# Mutations at the interface of a nanobody with a cyclophilin-like protein

A binding site built largely from β-strands poses a mixed chemical problem: a partner must cover exposed aliphatic side chains while accommodating the charges and backbone groups among them. Here the site belongs to a cyclophilin TM1367-like domain-containing protein from unclassified Nitrososphaerota, and the binder is a 121-residue nanobody (VHH).

Target sequence: MSAGSVSKVDLVLSLKGKALLNLELKRHLAPKTVGVIIRSLPLEGNAHMMGVSIAFMDTNLNAGGEKLRTQFKKGDVGFMASNSSICFFFEDVSAAKSMTLIGKITSNLDAVKEVKPGDIFSIIQAGT

Starting nanobody sequence: QVQLVESGGGMVQPGGSLRLSCAASGFTLIKNVMSWVRRAPGKGPEWVSTILGKRAIPSYAESVEGRFTISRDNAKNTLYLQMNSLKPEDTALYYCAKYVNTRGGVGPGYWGQGTQVTVSS

This is the structural model for those sequences.
């Protein structure tokens, strides 16, 4: 069965187990990368900030780049194949390195903007 | 088919301890965000604690941190809340909740009947 719901995967993004946001991955944007992520759930990784505009999560996922781009909008979620990071964009950004667009955060981003050393991002399946 | 059954509530004096249990069926705890939520008399729901991920990452409301410990037994598919140093303000009906995605965010979608905790002398 293929439909919009099969292409869209609703997940939970958590920082420190407290901030819980809707994370929507879209298979049509990056079928291989999204597939690797889904098969690896639940994911957990050290959380980092890159300036004030981007947070990212370390992973050990093995996926190459897919439909690479440098332009991202607030709320976008990307995958940086060079260091296997899942990236969360808090602002519109012209990134210095190209990344795979894999989806978006569809709830209030402010809950995850203040990442501190030792914080953990988690990505988890959820039902409806 | 999702079912959550809380137990272990009761009456205790201030400073006492209780351990709540939540037997889950119809889903696996490790694959889900699980929380304890409480309702004090005349108040709306208050988030208490959450556990998630393979590492069983816990989080706590400020009012209970240091006193309560959330845990789970994945083999028994059972969630726990160890409550120490109980205070009268902890008096509430305690629910075990499975979180879901909704259009408005991530929050409780399933919970049980609750188990009453009463802290008084």
């Amino acid at each position: 069965m293929s439909a919009g719901s099969v292409s869209k995967v609703d997940l939970v993004l958590s920082l420190k187990g407290k901030a819980l946001l809707n994370l929507e991955l879209k298979r049509h944007l990056a079928p291989k990368t999204v597939g690797v992520i889904i098969r690896s759930l639940p994911l957990e990784g050290n959380a980092h900030m890159m300036g004030v505009s981007i947070a990212f999560m370390d992973t050990n996922l093995n996926a190459g780049g897919e439909k690479l781009r440098t332009q991202f909008k607030k709320g976008d979620v990307g995958f940086m194949a060079s260091n296997s990071s899942i990236c969360f964009f808090f602002e519109d950004v012209s990134a210095a390195k190209s990344m795979t667009l894999i989806g978006k955060i569809t709830s209030n981003l402010d809950a995850v903007k203040e990442v501190k050393p030792g914080d953990i991002f988690s990505i988890i399946q959820a039902g409806t | 088919q999702v079912q959550l059954v809380e137990s272990g509530g009761g009456m205790v004096q201030p400073g006492g301890s209780l351990r709540l249990s939540c037997a889950a069926s119809g889903f696996t705890l490790i694959k889900n965000v699980m929380s304890w939520v409480r309702r004090a008399p005349g108040k709306g729901p208050e988030w208490v604690s959450t556990i998630l991920g393979k590492r069983a990452i816990p989080s706590y409301a400020e009012s209970v941190e240091g006193r309560f410990t959330i845990s789970r037994d994945n083999a028994k598919n059972t969630l726990y809340l160890q409550m120490n140093s109980l205070k009268p303000e902890d008096t509430a009906l305690y629910y075990c909740a499975k979180y879901v995605n909704t259009r408005g965010g991530v929050g409780p979608g399933y919970w049980g009947q609750g188990t009453q905790v009463t802290v008084s002398s």

All structures, and all effects of mutations on binding, are computed rather than measured. Each design is made from and compared with the template, meaning the best design up to that point. Residues are numbered sequentially along each chain, not by an antibody scheme.

## Val33Tyr

With Val33Tyr in place, predicted binding is far weaker than for the template. Val33, in CDR1, rests against target Ile124, whereas the tyrosine design has no reliably modelled pose. The phenol ring is plausibly too large for the space that valine fills.

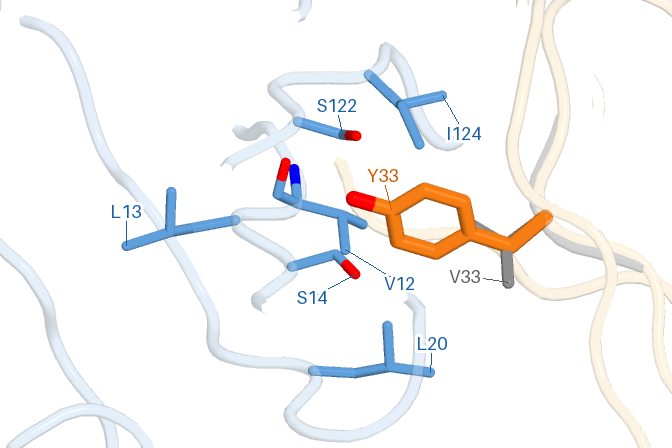
Val33Tyr overlaid on the template's pose, with the old side chain gray, the new one orange, and target residues including Val12, Leu20 and Ile124 blue. Dashes in these pictures mark polar contacts in a single prediction; the discussion ignores those that don't recur across predictions.

## Leu52Glu

Leu52Glu seems, by computation, to hurt binding severely. In CDR2, Leu52 lies against target Ser14, Gly17 and Ile124. The glutamate design cannot be placed with confidence, perhaps because a carboxylate would give up water here without meeting a compensating charge.

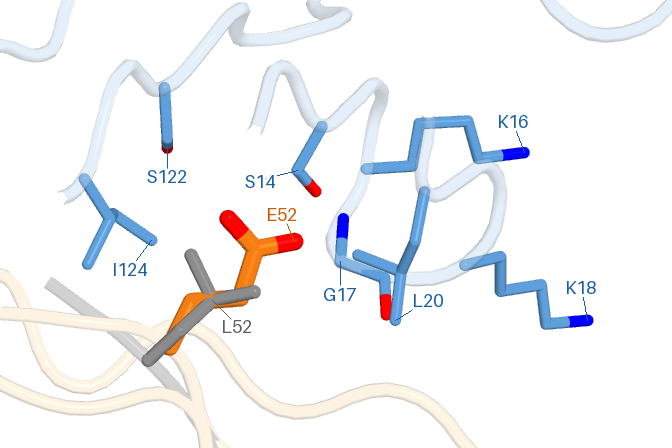
Leu52Glu overlaid on the template's pose, near target Ser14, Gly17 and Ile124.

## Gly105Ala

Gly105Ala probably gives a much looser complex than the template, according to the prediction. The backbone of Gly105, in CDR3, hydrogen-bonds to target Asn22. Alanine leaves the pose uncertain, suggesting that this part of the loop relies on glycine's small size or conformational freedom.

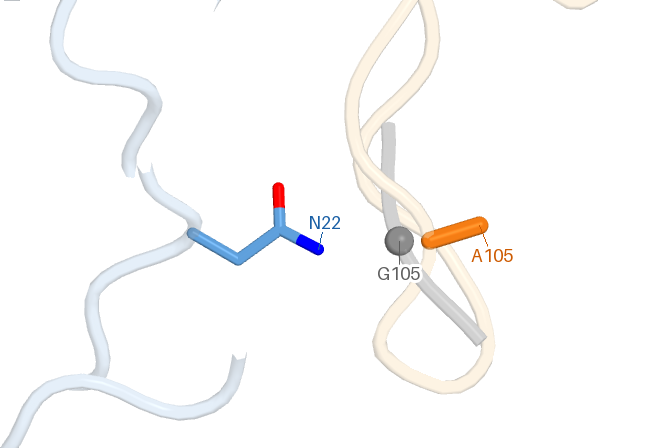
Gly105Ala with target Asn22.

## Arg55Lys

In the modelled complex, the Arg55Lys design binds far less favorably than the template. Arg55, in CDR2, engages target Glu44 through packing, a salt bridge and a hydrogen bond from its own backbone. Lysine keeps the charge but yields no dependable pose, so the reach and planar shape of the guanidinium group may matter.

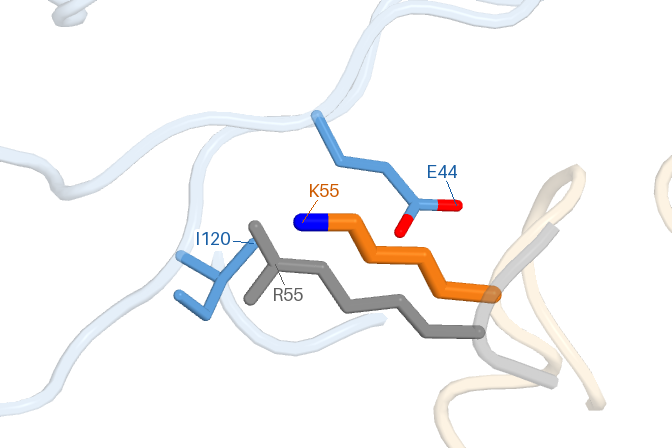
Arg55Lys overlaid on the template's pose, near target Glu44 and Ile120.

## Pro58Thr

With Pro58Thr, the nanobody is predicted to bind more tightly. Proline and threonine at this CDR2 position both merely graze target Lys16, so the contacts do not explain the gain. Removing the proline ring may let the neighboring backbone settle more comfortably. The mutation enters the template.

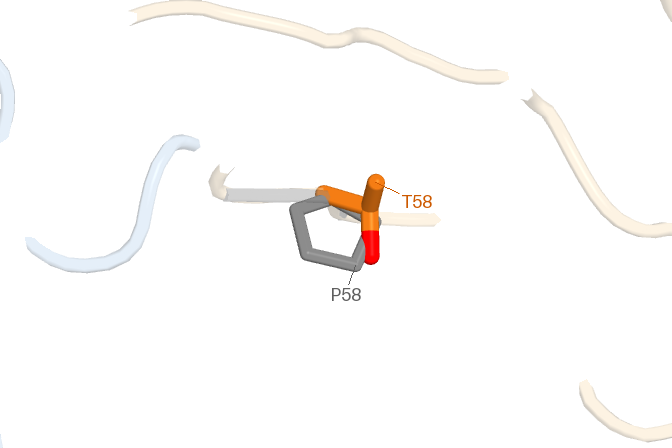
Pro58Thr, with no target residue near enough to be drawn.

## Ser59Glu

With Ser59Glu in place, computed binding is much weaker than for the template. Ser59, in CDR2, hydrogen-bonds to the backbone of target Gly17 and sits against both that residue and target Lys18. Glutamate could in principle pair with the lysine, but it is longer and cannot donate a hydrogen bond as serine's hydroxyl can. No well-defined pose emerges.

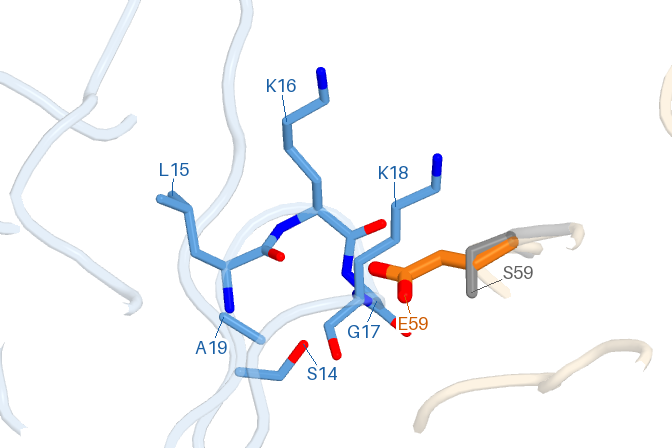
Ser59Glu overlaid on the template's pose, near target Lys16, Gly17 and Lys18.

## Thr102Leu

Thr102Leu seems to help binding in the prediction. Both residues contact target Asn22 through a hydrogen bond from the CDR3 backbone, and binder Gly105 regains the backbone bond to Asn22 seen in the starting design. Leucine adds no packing against the target, so the benefit may come through loop conformation. It joins Pro58Thr in the template.

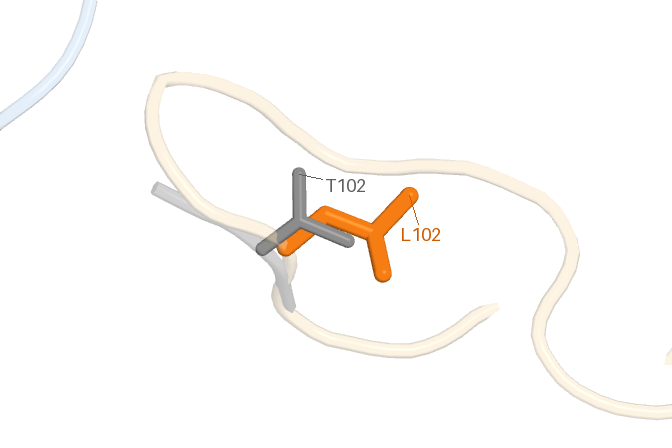
Thr102Leu, with no target residue within drawing distance.

## Gly53Arg

Gly53Arg is expected to bind far more loosely than the template. Gly53, in CDR2, only brushes target Pro42 and Glu44. Despite that nearby negative charge, the arginine design has no trustworthy pose, possibly because a long side chain crowds the interface or distorts the loop.

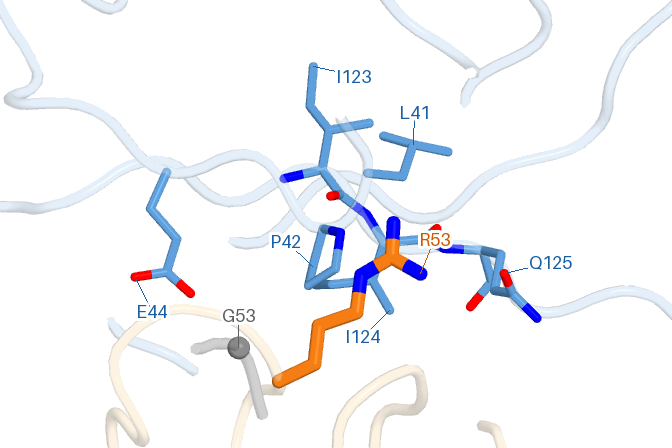
Gly53Arg overlaid on the template's pose, near target Pro42, Glu44 and Ile124.

## Lys54Ile

In the modelled complex, the Lys54Ile design binds about as favorably as the template. Either CDR2 residue leans on target Pro42 and hydrogen-bonds through its backbone to target Glu44. Neither contact needs an ammonium group, which may be why the charge is dispensable. The template keeps Lys54.

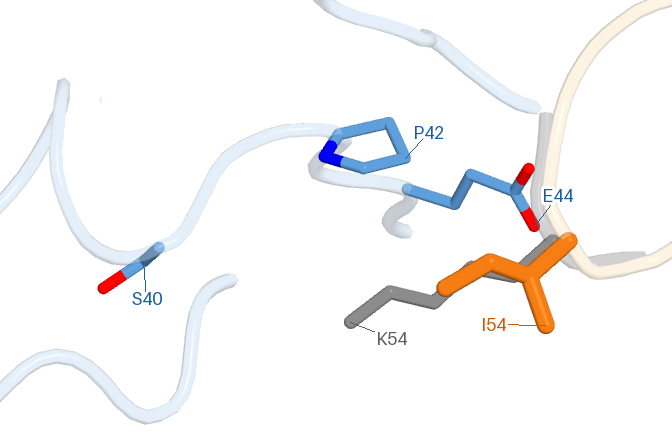
Lys54Ile with target Ser40, Pro42 and Glu44.

## Val33Ala

With Val33Ala, the nanobody is computed to bind far less tightly. In this template Val33 contacts target Val12 and Ile124, whereas alanine scarcely reaches Ile124. Binder Leu52 also loses its packing against target Gly17 and Ile124. Valine therefore seems to support a small hydrophobic cluster that is upset by either too little or too much volume.

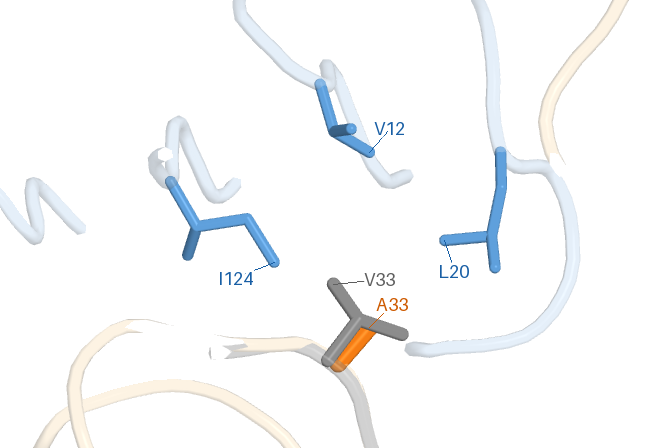
Val33Ala with target Val12, Leu20 and Ile124.

## Asn101Arg

With Asn101Arg in place, predicted binding is far weaker than for the template. Asn101, in CDR3, lies against target Asp10, hydrogen-bonds to the backbone of target Leu11 and pairs backbone to backbone with target Gly127. Arginine touches target Asp10 and Ala126 but makes neither hydrogen bond. Binder Val33 and Val100 also lose their packing against target Ile124 and Thr128, respectively, suggesting that the short amide helps seat the wider interface.

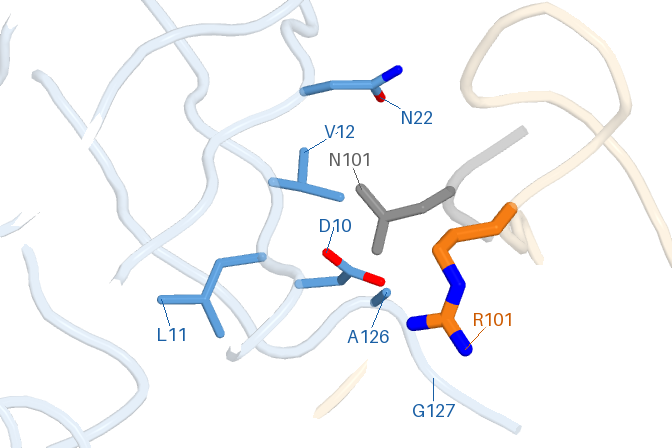
Asn101Arg with target Asp10, Leu11, Ala126 and Gly127.

## Leu52His

Leu52His seems to hurt modelled binding greatly. Leucine's contacts with target Ser14, Gly17 and Ile124 give way to an unresolved pose. Histidine, like glutamate, is more polar than leucine and differently shaped, so an aliphatic side chain appears to suit this patch better.

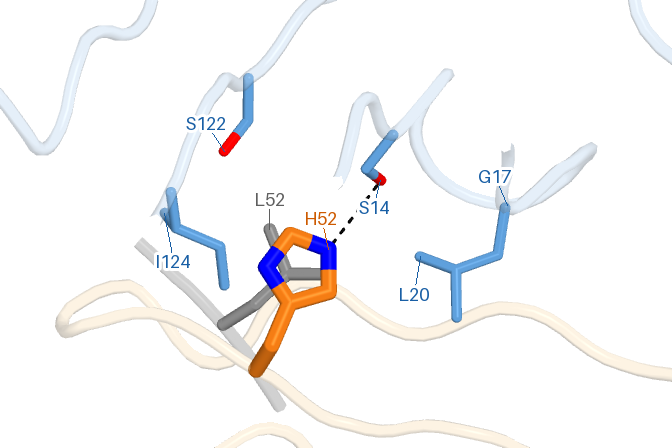
Leu52His with target Ser14, Gly17, Leu20 and Ile124.

## Val33Gln

Val33Gln is expected to give a far looser complex than the template. Valine fits against target Val12 and Ile124, while the glutamine design cannot be positioned reliably. A longer, flexible side chain ending in an amide is presumably a poor match for these nonpolar neighbors.

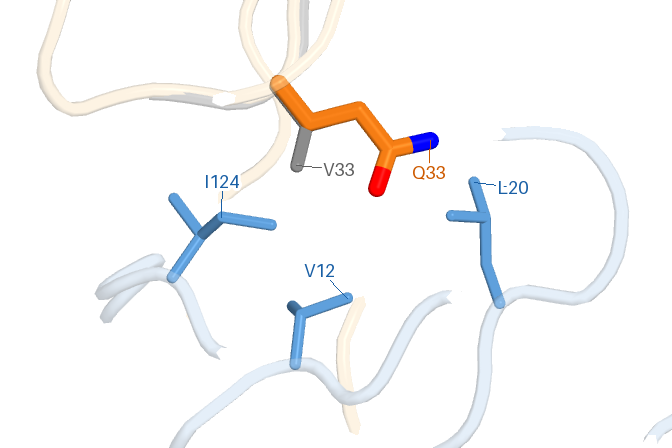
Val33Gln overlaid on the template's pose, near target Val12, Leu20 and Ile124.

## Ser59Asp

In the computed complex, the Ser59Asp design binds less favorably than the template. Aspartate stays against target Lys18 and forms a salt bridge with it, but the hydrogen bond to the backbone of target Gly17 disappears, as does the packing of binder Leu52 against that glycine. The ion pair apparently fails to repay these losses, although the penalty is smaller than with glutamate.

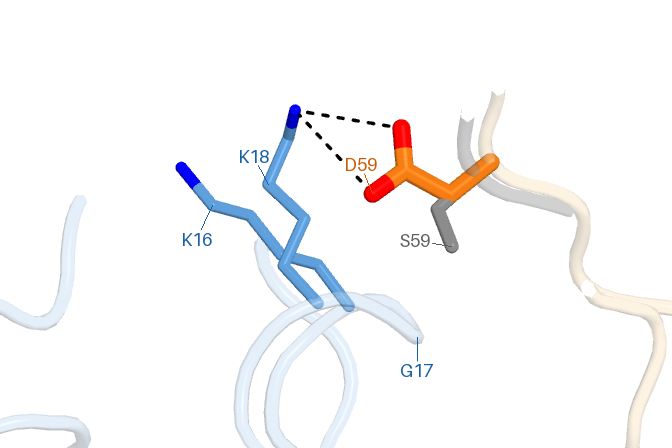
Ser59Asp with target Lys16, Gly17 and Lys18.

## Arg55Phe

With Arg55Phe, the nanobody is predicted to bind less tightly. Phenylalanine still lies against target Glu44 but lacks both the salt bridge and the backbone hydrogen bond. The loss is milder than with lysine, hinting that a broad, flat group contributes something here that charge alone does not.

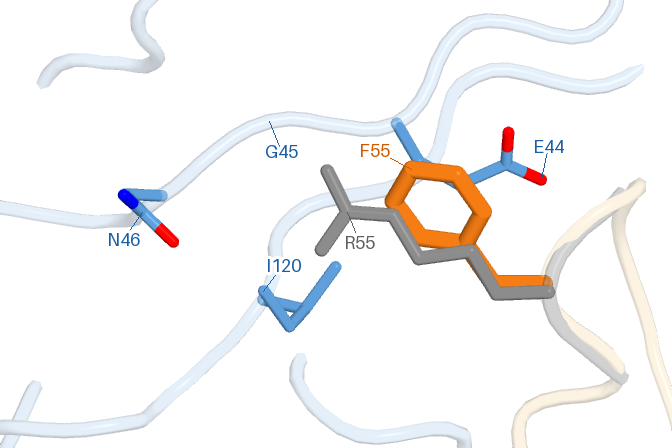
Arg55Phe with target Glu44, Gly45, Asn46 and Ile120.

## Gly105Pro

With Gly105Pro in place, modelled binding is much weaker than for the template. Glycine's backbone hydrogen-bonds to target Asn22, whereas the proline design has no credible pose. Proline restricts backbone rotation and has no amide hydrogen, and either feature could disturb this stretch of CDR3.

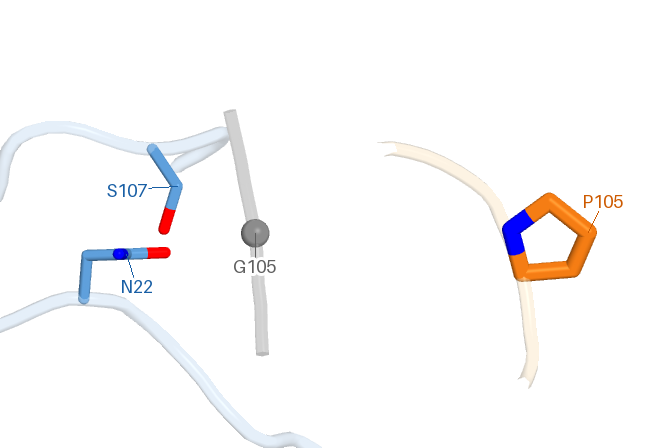
Gly105Pro overlaid on the template's pose, near target Asn22 and Ser107.

## Gly105Tyr

Gly105Tyr seems to hurt binding in the prediction. Tyrosine makes no persistent target contact, and the backbone hydrogen bonds from binder positions 105 and 102 to target Asn22 are lost, along with the contact of binder Leu52 with target Ser14. New packing of binder Asn101 against target Val12, and of binder Leu102 against target Thr128, may soften the loss relative to alanine and proline. Because the largest substitute costs least, backbone conformation is a likelier reason than bulk for the glycine preference.

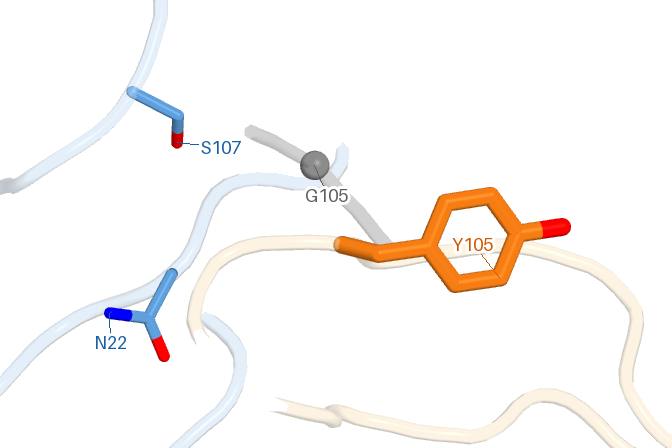
Gly105Tyr with target Asn22 and Ser107.

## Tyr99Phe

Tyr99Phe probably gives a tighter complex than the template, as computed. Both aromatic rings at this CDR3 position rest on target Leu20, and with phenylalanine, binder Ser59 also packs against target Gly17. Removing the hydroxyl may lower the cost of shedding water beside a nonpolar residue. The mutation is retained.

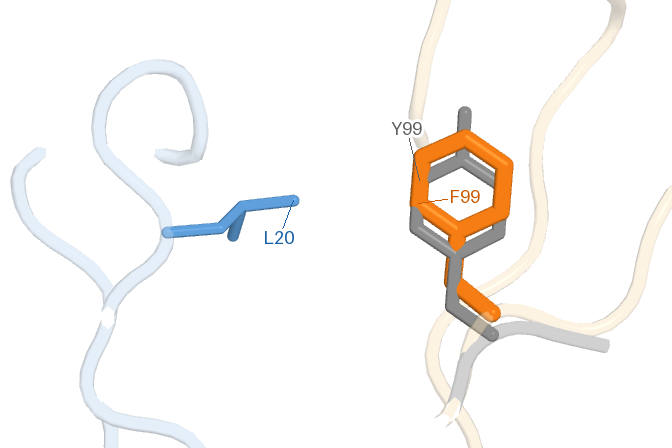
Tyr99Phe with target Leu20.

## Pro58Thr, Tyr99Phe and Thr102Leu together

The best design of the series carries these three mutations. It is predicted to bind far better than the starting nanobody, with a confidently modelled interface.

Final nanobody sequence: QVQLVESGGGMVQPGGSLRLSCAASGFTLIKNVMSWVRRAPGKGPEWVSTILGKRAITSYAESVEGRFTISRDNAKNTLYLQMNSLKPEDTALYYCAKFVNLRGGVGPGYWGQGTQVTVSS

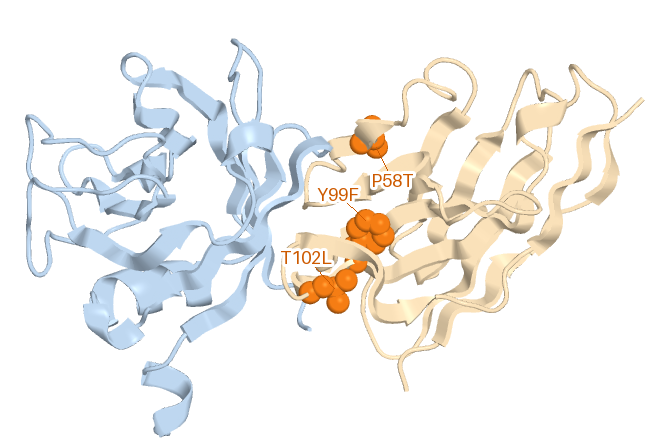
The whole final complex, with the target pale blue, the nanobody pale orange, and the side chains that differ from the start as orange spheres.

Against the target's nonpolar surface, the predictions favor closely fitted hydrophobic side chains: binder Val33 and Leu52 on target Ile124, and binder Phe99 on target Leu20. Further packing comes from binder Ile57 on target Lys16 and Ile120, binder Val100 on target Gly127 and Thr128, and binder Val106 on target Val12 and Leu20 through Asn22, although these binder positions are not varied here.

Among the polar contacts, they favor binder Arg55 for target Glu44, the hydroxyl of binder Ser59 for the backbone of target Gly17, binder Asn101 for the backbone of target Leu11 and Gly127, and binder Gly105 for target Asn22. Binder position 54 accepts lysine or isoleucine, while threonine at 58 and leucine at 102 seem to help indirectly.

On the nanobody, the predictions disfavor enlarging or shrinking Val33, adding polarity at 33 or 52, placing an acid at 59, and replacing Gly53, Arg55, Asn101 or Gly105 with the residues tried. A complementary charge alone does not appear to make up for lost shape or backbone hydrogen bonds.